The target is aspartate kinase from Flavobacteriales, possibly a single domain of it.

Target sequence: MDQKTITLNKGEYVFCSIKDINDINMIDIVSSFKESEGYSIIISKEEAIKNSLHFYFVSAWITLEINSSLDSIGLTSAFSKELTEAGISCNVLAGYHHDHIFVPYHKKAKAMKILGDLFTSKK

Starting minibinder sequence: SLSPEEKAKKFRELAKGRKKELEAILKSGKKIDKDEIDEAKEAADEVIDFYEDLAEEKAEDPSEEFSQSDLELMEASMDDFLDVYEQFMAKANQ

Co-folded model of the target and the binder:
């Protein structure tokens, strides 16, 4: 019970492109990445709508709770492979403390089961 | 053919029943064997596939839309089941 290895974060999240990072309150931005077209951001669907931001699809945010002391890079690669083999597209974000995976919102339950089962099979 | 309300109720009953089966094994305190692990994985597939099948039916026929209340109850039942499933699989690996 205390040993969660993966977490499904509440809410719906979207990828948007903005020209000026200052146009959006930083506290609302889950992630930003500078590209030649501007900033790629991840933000809640609710906040994207409030800011009249365009998005194509809605994602679920999954956090891999395993700390960096494990072989997290190899594990994330295995996760991406299993999700892809099940027909689930994913976007991987490497954080300082954790890796994160974004999947189509309507596939969140299937993705969580695949990831959870993979953890148990690795042991 | 079942109405959306009846399908939502049937899903919640399935998820709740499978959750209780896993909880009973957890409460037993006994080591979880390979057959029980396989059965738990099959139960999880059944619950998830039922939910995803309902989502596909909605996309195919707008008259199959669920009320907001039913959607919330189905999501809660799914979350409750998956939480117990994760606990079960964590214990199975001890």
């Amino acid at each position: 019970m205390d040993q969660k290895t993966i977490t499904l974060n509440k809410g719906e999240y979207v990828f948007c492109s903005i020209k000026d990072i200052n146009d959006i309150n930083m506290i609302d931005i889950v992630s930003s990445f500078k590209e030649s077209e501007g900033y790629s951001i991840i933000i809640s669907k609710e906040e994207a709508i409030k800011n009249s931001l365009h998005f194509y699809f809605v994602s679920a945010w999954i956090t891999l709770e395993i700390n960096s002391s494990l072989d997290s890079i190899g594990l994330t690669s295995a996760f991406s492979k299993e999700l892809t083999e099940a027909g689930i597209s994913c976007n991987v974000l490497a954080g300082y403390h954790h890796d994160h995976i974004f999947v189509p919102y309507h596939k969140k339950a299937k993705a969580m089961k695949i990831l959870g089962d993979l953890f148990t099979s690795k042991k | 053919s079942l109405s959306p309300e009846e399908k939502a109720k049937k899903f919640r009953e399935l998820a709740k029943g499978r959750k209780k089966e896993l909880e009973a094994i957890l409460k037993s305190g006994k080591k979880i064997d390979k057959d029980e692990i396989d059965e738990a994985k099959e139960a999880a597939d059944e619950v998830i596939d039922f939910y995803e099948d309902l989502a596909e039916e909605k996309a195919e026929d707008p008259s199959e839309e669920f009320s907001q209340s039913d959607l919330e109850l189905m999501e809660a039942s799914m979350d409750d089941f998956l939480d117990v499933y994760e606990q079960f699989m964590a214990k199975a690996n001890q």

All structures and effects described here are computed rather than measured, with each outcome resting on a predicted interface score.

The first mutant combines A44Y, D49N and E52D in the binder's second helix with M78K in its third, and scores below the starting design. Neither sequence docks convincingly, so contacts cannot explain the difference. The start remains the working design.

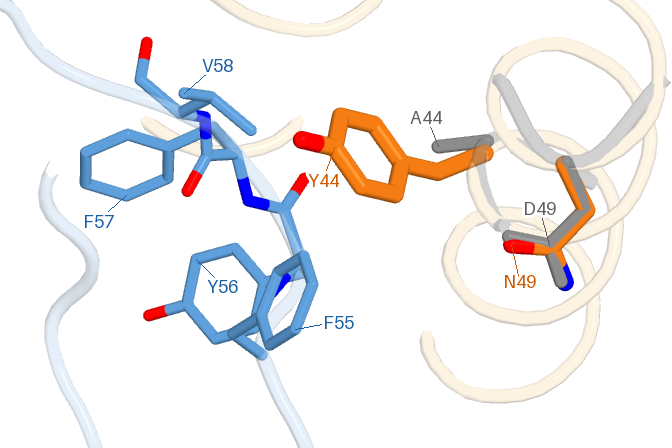
A44Y and D49N near target F55, Y56, F57 and V58, with old side chains in gray, new ones in orange and target residues in blue. Each close-up shows one of several predicted models, with close polar atoms joined by dashes; only those that persist from model to model count as bonds in the text.

With M78I and M89W, predicted affinity increases. A defined binding mode appears, in which I78 rests on target A109 and W89 covers target G116 and T120. These small residues on a target helix plausibly leave room for nonpolar side chains to lie close. Both substitutions enter the working design, with their separate contributions unknown.

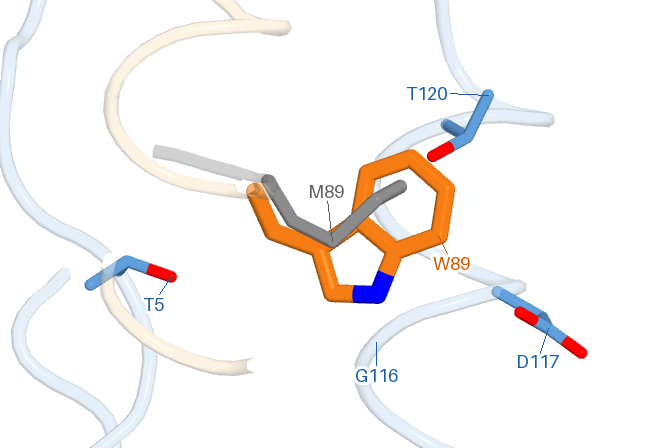
M89W with target T5, G116, D117 and T120.

Y85N with N93A, both in the third helix, is inferior by the score. The docking becomes uncertain. Y85 lies against target K113 and hydrogen bonds to target D117, a dual role that the shorter asparagine is unlikely to fill. N93 only grazes target F119 and T120, making the tyrosine the likelier loss.

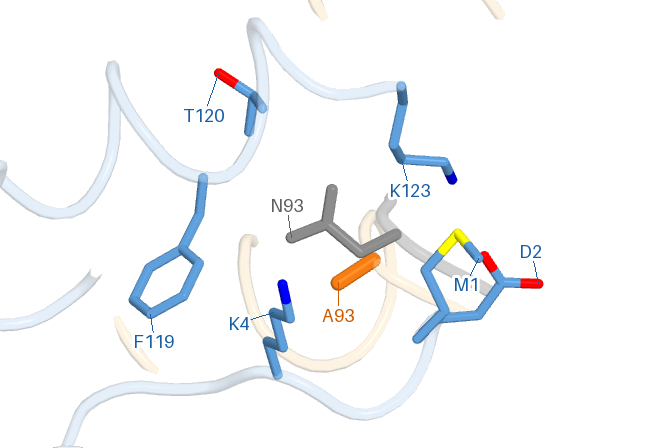
N93A with target K4, F119, T120 and K123.

The mutant carrying I48Y and E86D underperforms in silico by a wide margin, and cannot be placed reliably. In the working design, I48 fits against target A109, K110 and K113, while E86 leans on target T7. A tyrosine may be too large for the first site, although the shortened acid could also contribute.

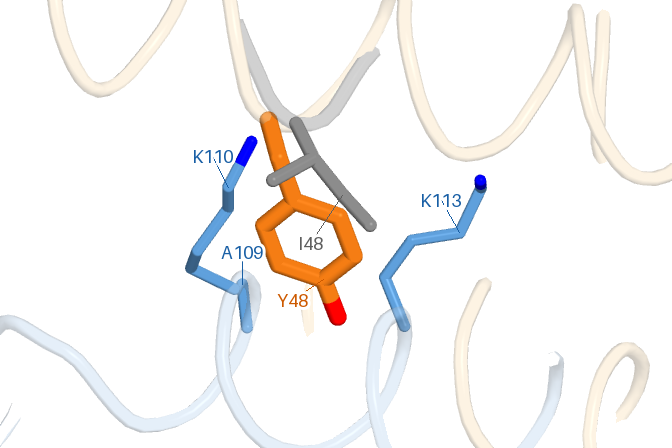
I48Y with target A109, K110 and K113.

Predicted affinity decreases sharply with L82R and E86G. L82 normally sits on the methyl group of target A109, a poor setting for charged arginine. Glycine gives up the contact of E86 with target T7 and tends to weaken helices. Either could explain why no dependable binding mode remains.

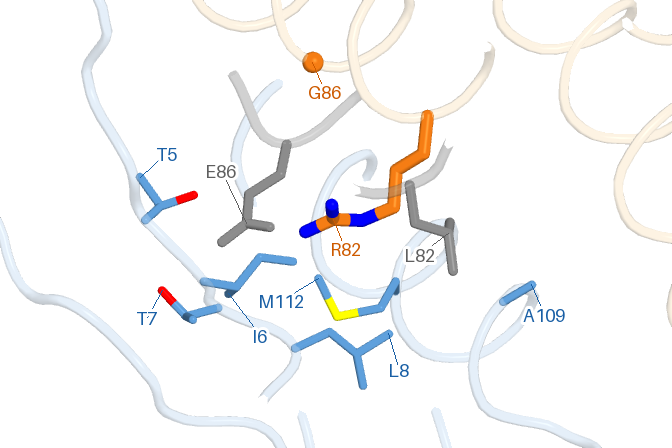
L82R and E86G with target I6, T7, A109 and M112.

E86Q with W89M, which restores the original methionine, scores above the working design. Residue 86 shifts from target T7 to a light touch on target I6 and M112, nonpolar neighbours that probably accept an amide more readily than a charge. M89 only skims target D117 and T120, so the tryptophan's fuller packing proves dispensable. Binder N93 settles onto target T120, while binder D83 loses its salt bridge to target K10. Both substitutions are carried forward.

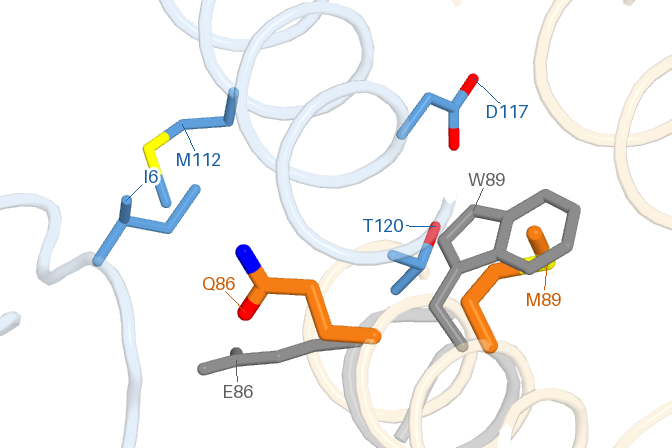
E86Q and W89M with target I6, M112, D117 and T120.

The pair E75M and L82F is far inferior by the score. Methionine cannot reproduce the salt bridge from E75 to target K108, and a rigid ring may fit less well than leucine over target A109. The resulting complex is too uncertain to separate these explanations.

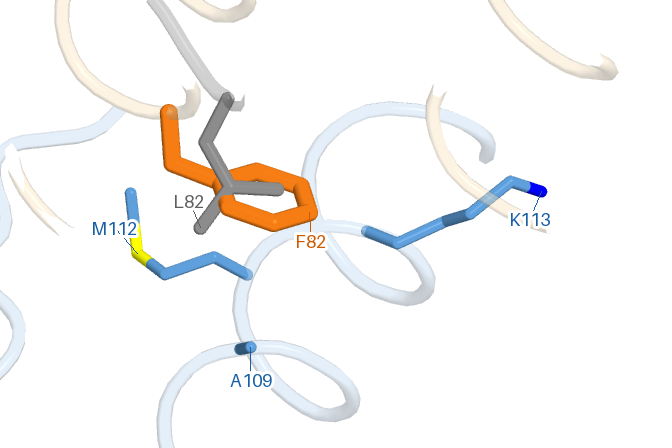
L82F with target A109, M112 and K113.

E75D and M89V leave predicted affinity essentially unchanged. Aspartate preserves the salt bridge to target K108 and adds a hydrogen bond to target Y105, suggesting that charge matters more than length here. V89 presses on target T120, which methionine only brushes. Binder K41 also reaches T120, and binder L82 meets target M112, but these additions bring no net benefit and the working design stands.

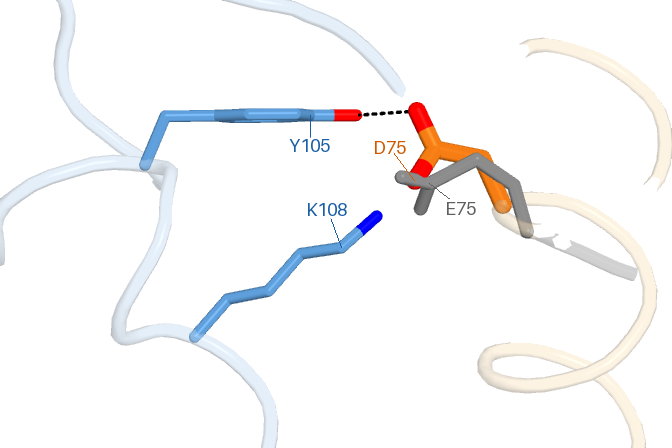
E75D with target Y105 and K108.

A mutant with E39A, I48V, Q86L and N93A outperforms the working design in silico. Where glutamine makes only glancing contact, L86 nestles among target I6, M112, G116 and F119. Covering this hydrophobic patch is the most plausible source of the gain, though it is not tested alone. V48 keeps the partners of isoleucine, and residue 39 has no lasting target contact in either form. A93 trades asparagine's backbone hydrogen bond to target T120, and its packing on T120 and K123, for contact with F119. In the second helix, binder I37 and K41 now engage T120. All four substitutions are kept.

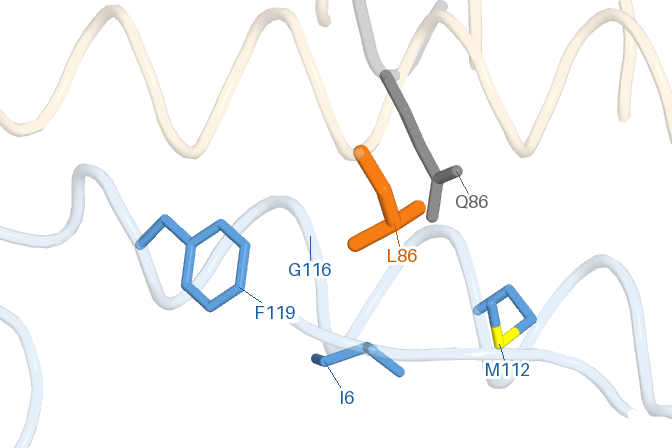
Q86L with target I6, M112, G116 and F119.

Together, E75L, L82V, L86E and Q87N score far below the working design, with no credible docking. The mutant removes the acid paired with target K108, shortens the side chain on target A109 and M112, and returns a charge to the patch around target I6 and F119. Q87 scarcely reaches target D2, so its replacement probably matters least.

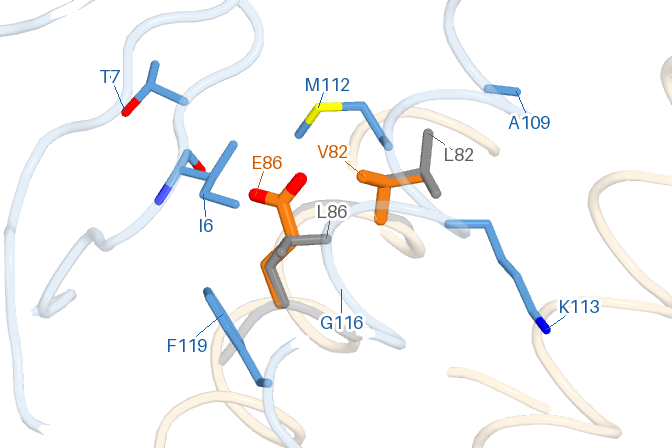
L86E and L82V with target I6, A109, M112 and F119.

A44I, D45Y, E52P and I78V produce a large decrease in predicted affinity. A44 and D45 both lie against target K113, with D45 forming a salt bridge, so the replacements add bulk and remove a complementary charge. Proline sacrifices the salt bridge from E52 to target K107 and may distort the second helix, while valine offers target A109 less surface than I78. Without a reliable model of the complex, none can be singled out.

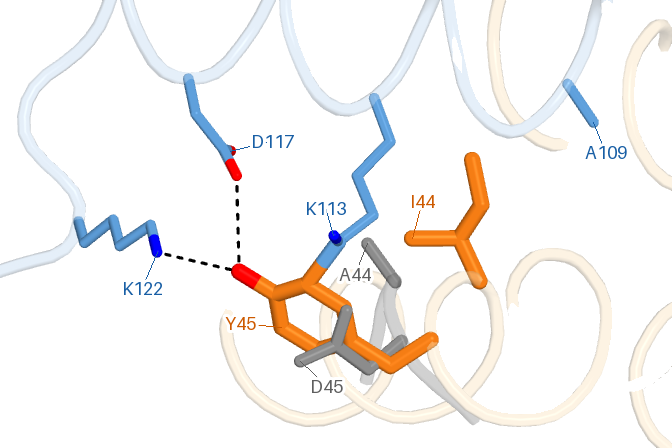
D45Y and A44I with target A109, K113 and D117.

The combination of E52Y and L86I is superior by the score. In place of the salt bridge to target K107, Y52 lies across target H106, A109 and K110 and hydrogen bonds to their backbone. An aromatic ring suits this stretch, presumably because it can cover both the alanine and the lysine's hydrocarbon stem. I86 retains target I6 and M112 but releases G116 and F119. Binder E75 also packs more closely on target Y105 and K108, and binder L82 reaches target K113, while binder V48 leaves A109. Both substitutions join the working design.

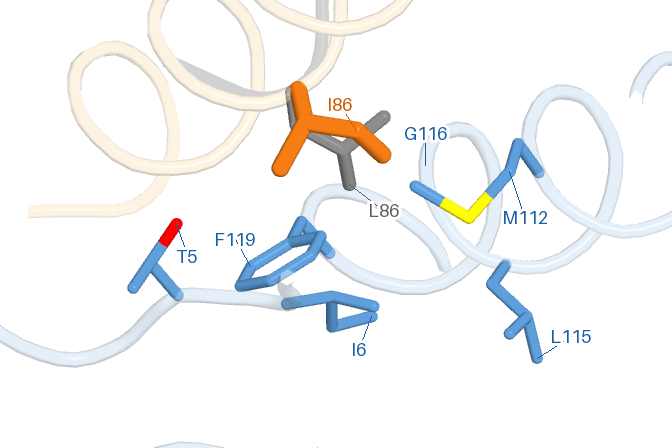
L86I with target I6, M112, G116 and F119.

The mutant bearing E75I, Y85E, I86T and A92L underperforms severely in silico and docks ambiguously. It strips away the polar bonds from E75 to target Y105 and K108, and replaces Y85, which spans target K113, G116 and D117, with an acid that D117 may repel. Threonine also brings a hydroxyl to the nonpolar site at target I6 and M112. A92, only marginally in contact with target T120, is a less obvious cause.

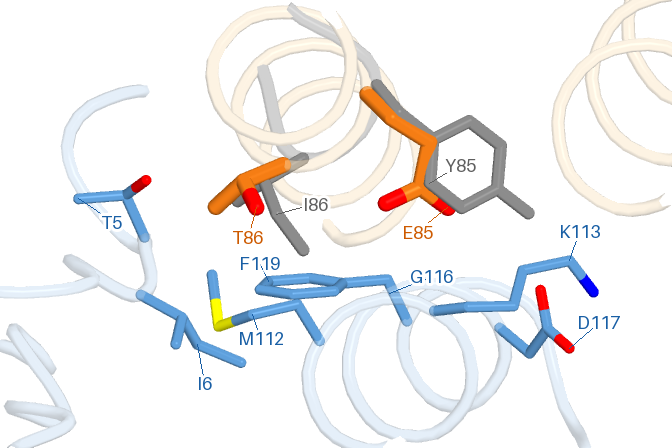
I86T and Y85E with target I6, M112, K113 and D117.

I86F with Q94K scores far below the working design, and the model no longer settles on a binding mode. Q94, at the binder's end, makes only a faint contact with target D2. The likelier problem is phenylalanine, which may not fit where isoleucine meets target I6 and M112. Hydrophobicity alone seems insufficient at this position.

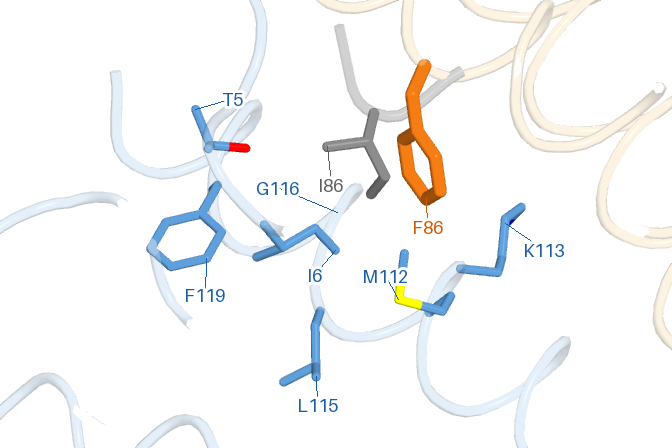
I86F with target I6, M112, L115 and F119.

For K41L and Y51I, both in the second helix, predicted affinity decreases steeply, although the binder still docks. K41 loses its hydrogen bond to target T120, and the leucine instead abuts the acidic target D117. I51 gives up the tyrosine's slight contact with target A109. Neighbouring binder Y52 also loses its packing on A109 and its hydrogen bonds to the backbone of target A109 and K110, suggesting that the damage extends beyond the substituted residues.

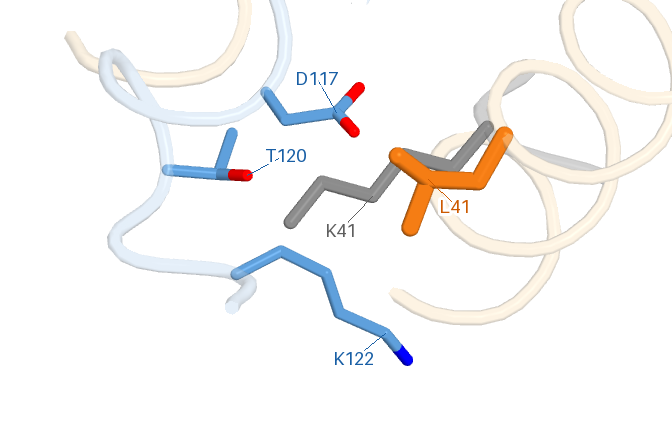
K41L with target D117, T120 and K122.

L82Y with M89G is markedly inferior by the score. Y82 keeps leucine's contacts with target A109, M112 and K113, and even adds a hydrogen bond to the A109 backbone. Glycine, however, hardly reaches target G116, F119 and T120, which M89 covers in the working design, and binder A90 and A93 also lose F119. The loosening of this end of the third helix probably outweighs the added bond.

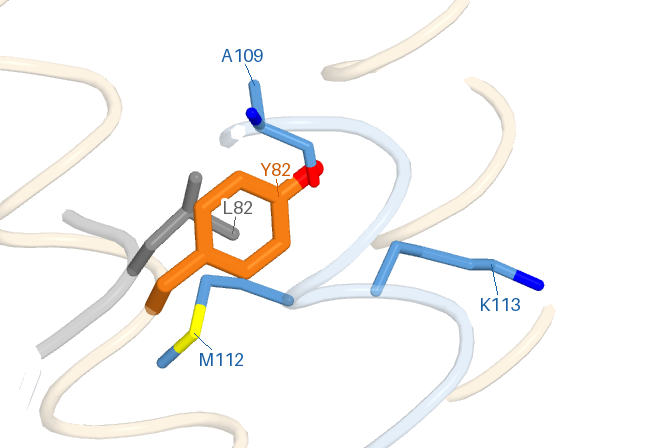
L82Y with target A109, M112 and K113.

A44L and E75P score well below the working design, by a large margin, and yield no trustworthy complex. Leucine may crowd target K113, against which alanine fits closely. Proline removes the bonds from E75 to target Y105 and K108 and could disrupt the third helix.

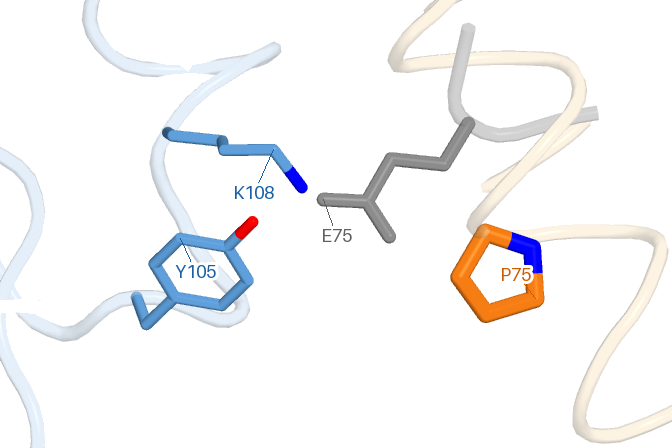
E75P with target Y105 and K108.

Predicted affinity decreases greatly with A44Q, D45W, A93M and Q94K, and the docking is again unresolved. Larger side chains replace both A44 and D45 beside target K113, eliminating the salt bridge. Methionine may also overfill the space where A93 meets target F119, whereas Q94 has little contact with target D2 to lose.

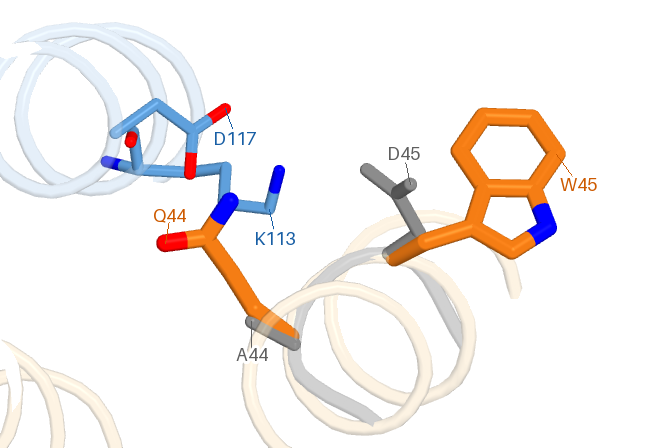
D45W and A44Q with target K113 and D117.

I37P with Y52F scores about level with the working design. Proline keeps isoleucine's contact with target T120. F52 still lies on target A109 and K110 but loses target H106 and the backbone hydrogen bonds, while binder D79 gains contact with target L8. The ring therefore seems more important than its hydroxyl, unless the other changes compensate. Neither substitution is adopted.

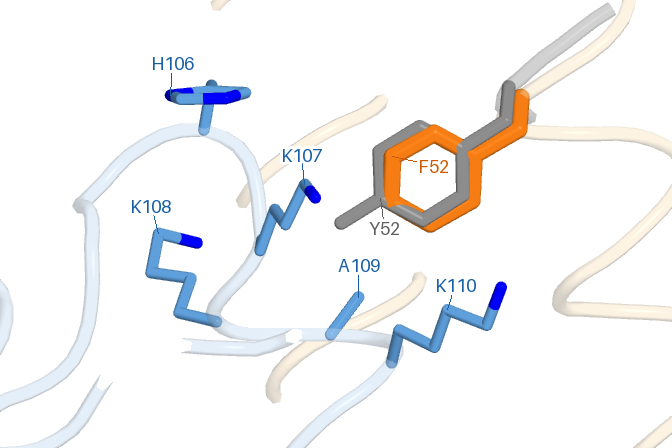
Y52F with target H106, A109 and K110.

The best design overall differs from the start by E39A, I48V, E52Y, M78I, E86I and N93A. It scores far above the start and has a confidently predicted interface.

Final sequence: SLSPEEKAKKFRELAKGRKKELEAILKSGKKIDKDEIDAAKEAADEVVDFYYDLAEEKAEDPSEEFSQSDLELMEASIDDFLDVYIQFMAKAAQ

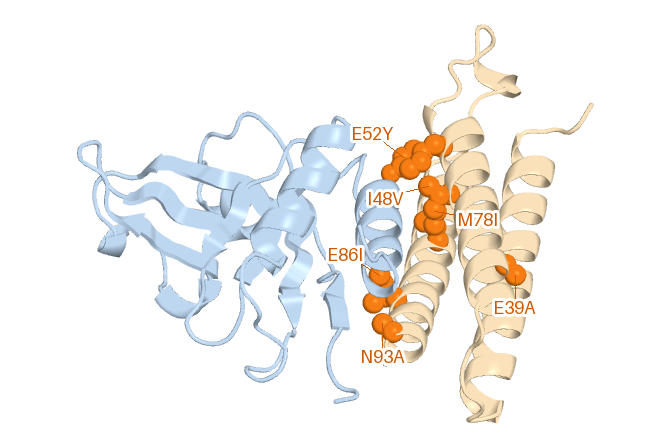
The final complex, with the target in pale blue, the binder in pale orange and side chains that differ from the start as orange spheres.

The predictions favor two binder helices lying along target Y105 to T120, with additional contact at target I6. The third helix supplies a nonpolar face: I78 and L82 on target A109, leucine or isoleucine at 86 on target I6 and M112, methionine or valine at 89 on target T120, and A90 and A93 on target F119. From the second helix, V48 packs on target K110 and K113, an aromatic residue at 52 covers A109 and K110, and a small residue at 44 leaves room for K113.

Around this core, the favored designs carry acids at 75 and 79 for target K108, D45 for target K113, Y85 for target D117 and K41 for target T120. Because every mutant combines substitutions, the individual preferences remain inferences. The predictions argue against enlarging residues 44 or 48, removing the acid at 45 or 75, replacing L82 or Y85, placing glycine at 89, and putting a charged, small or aromatic side chain at 86.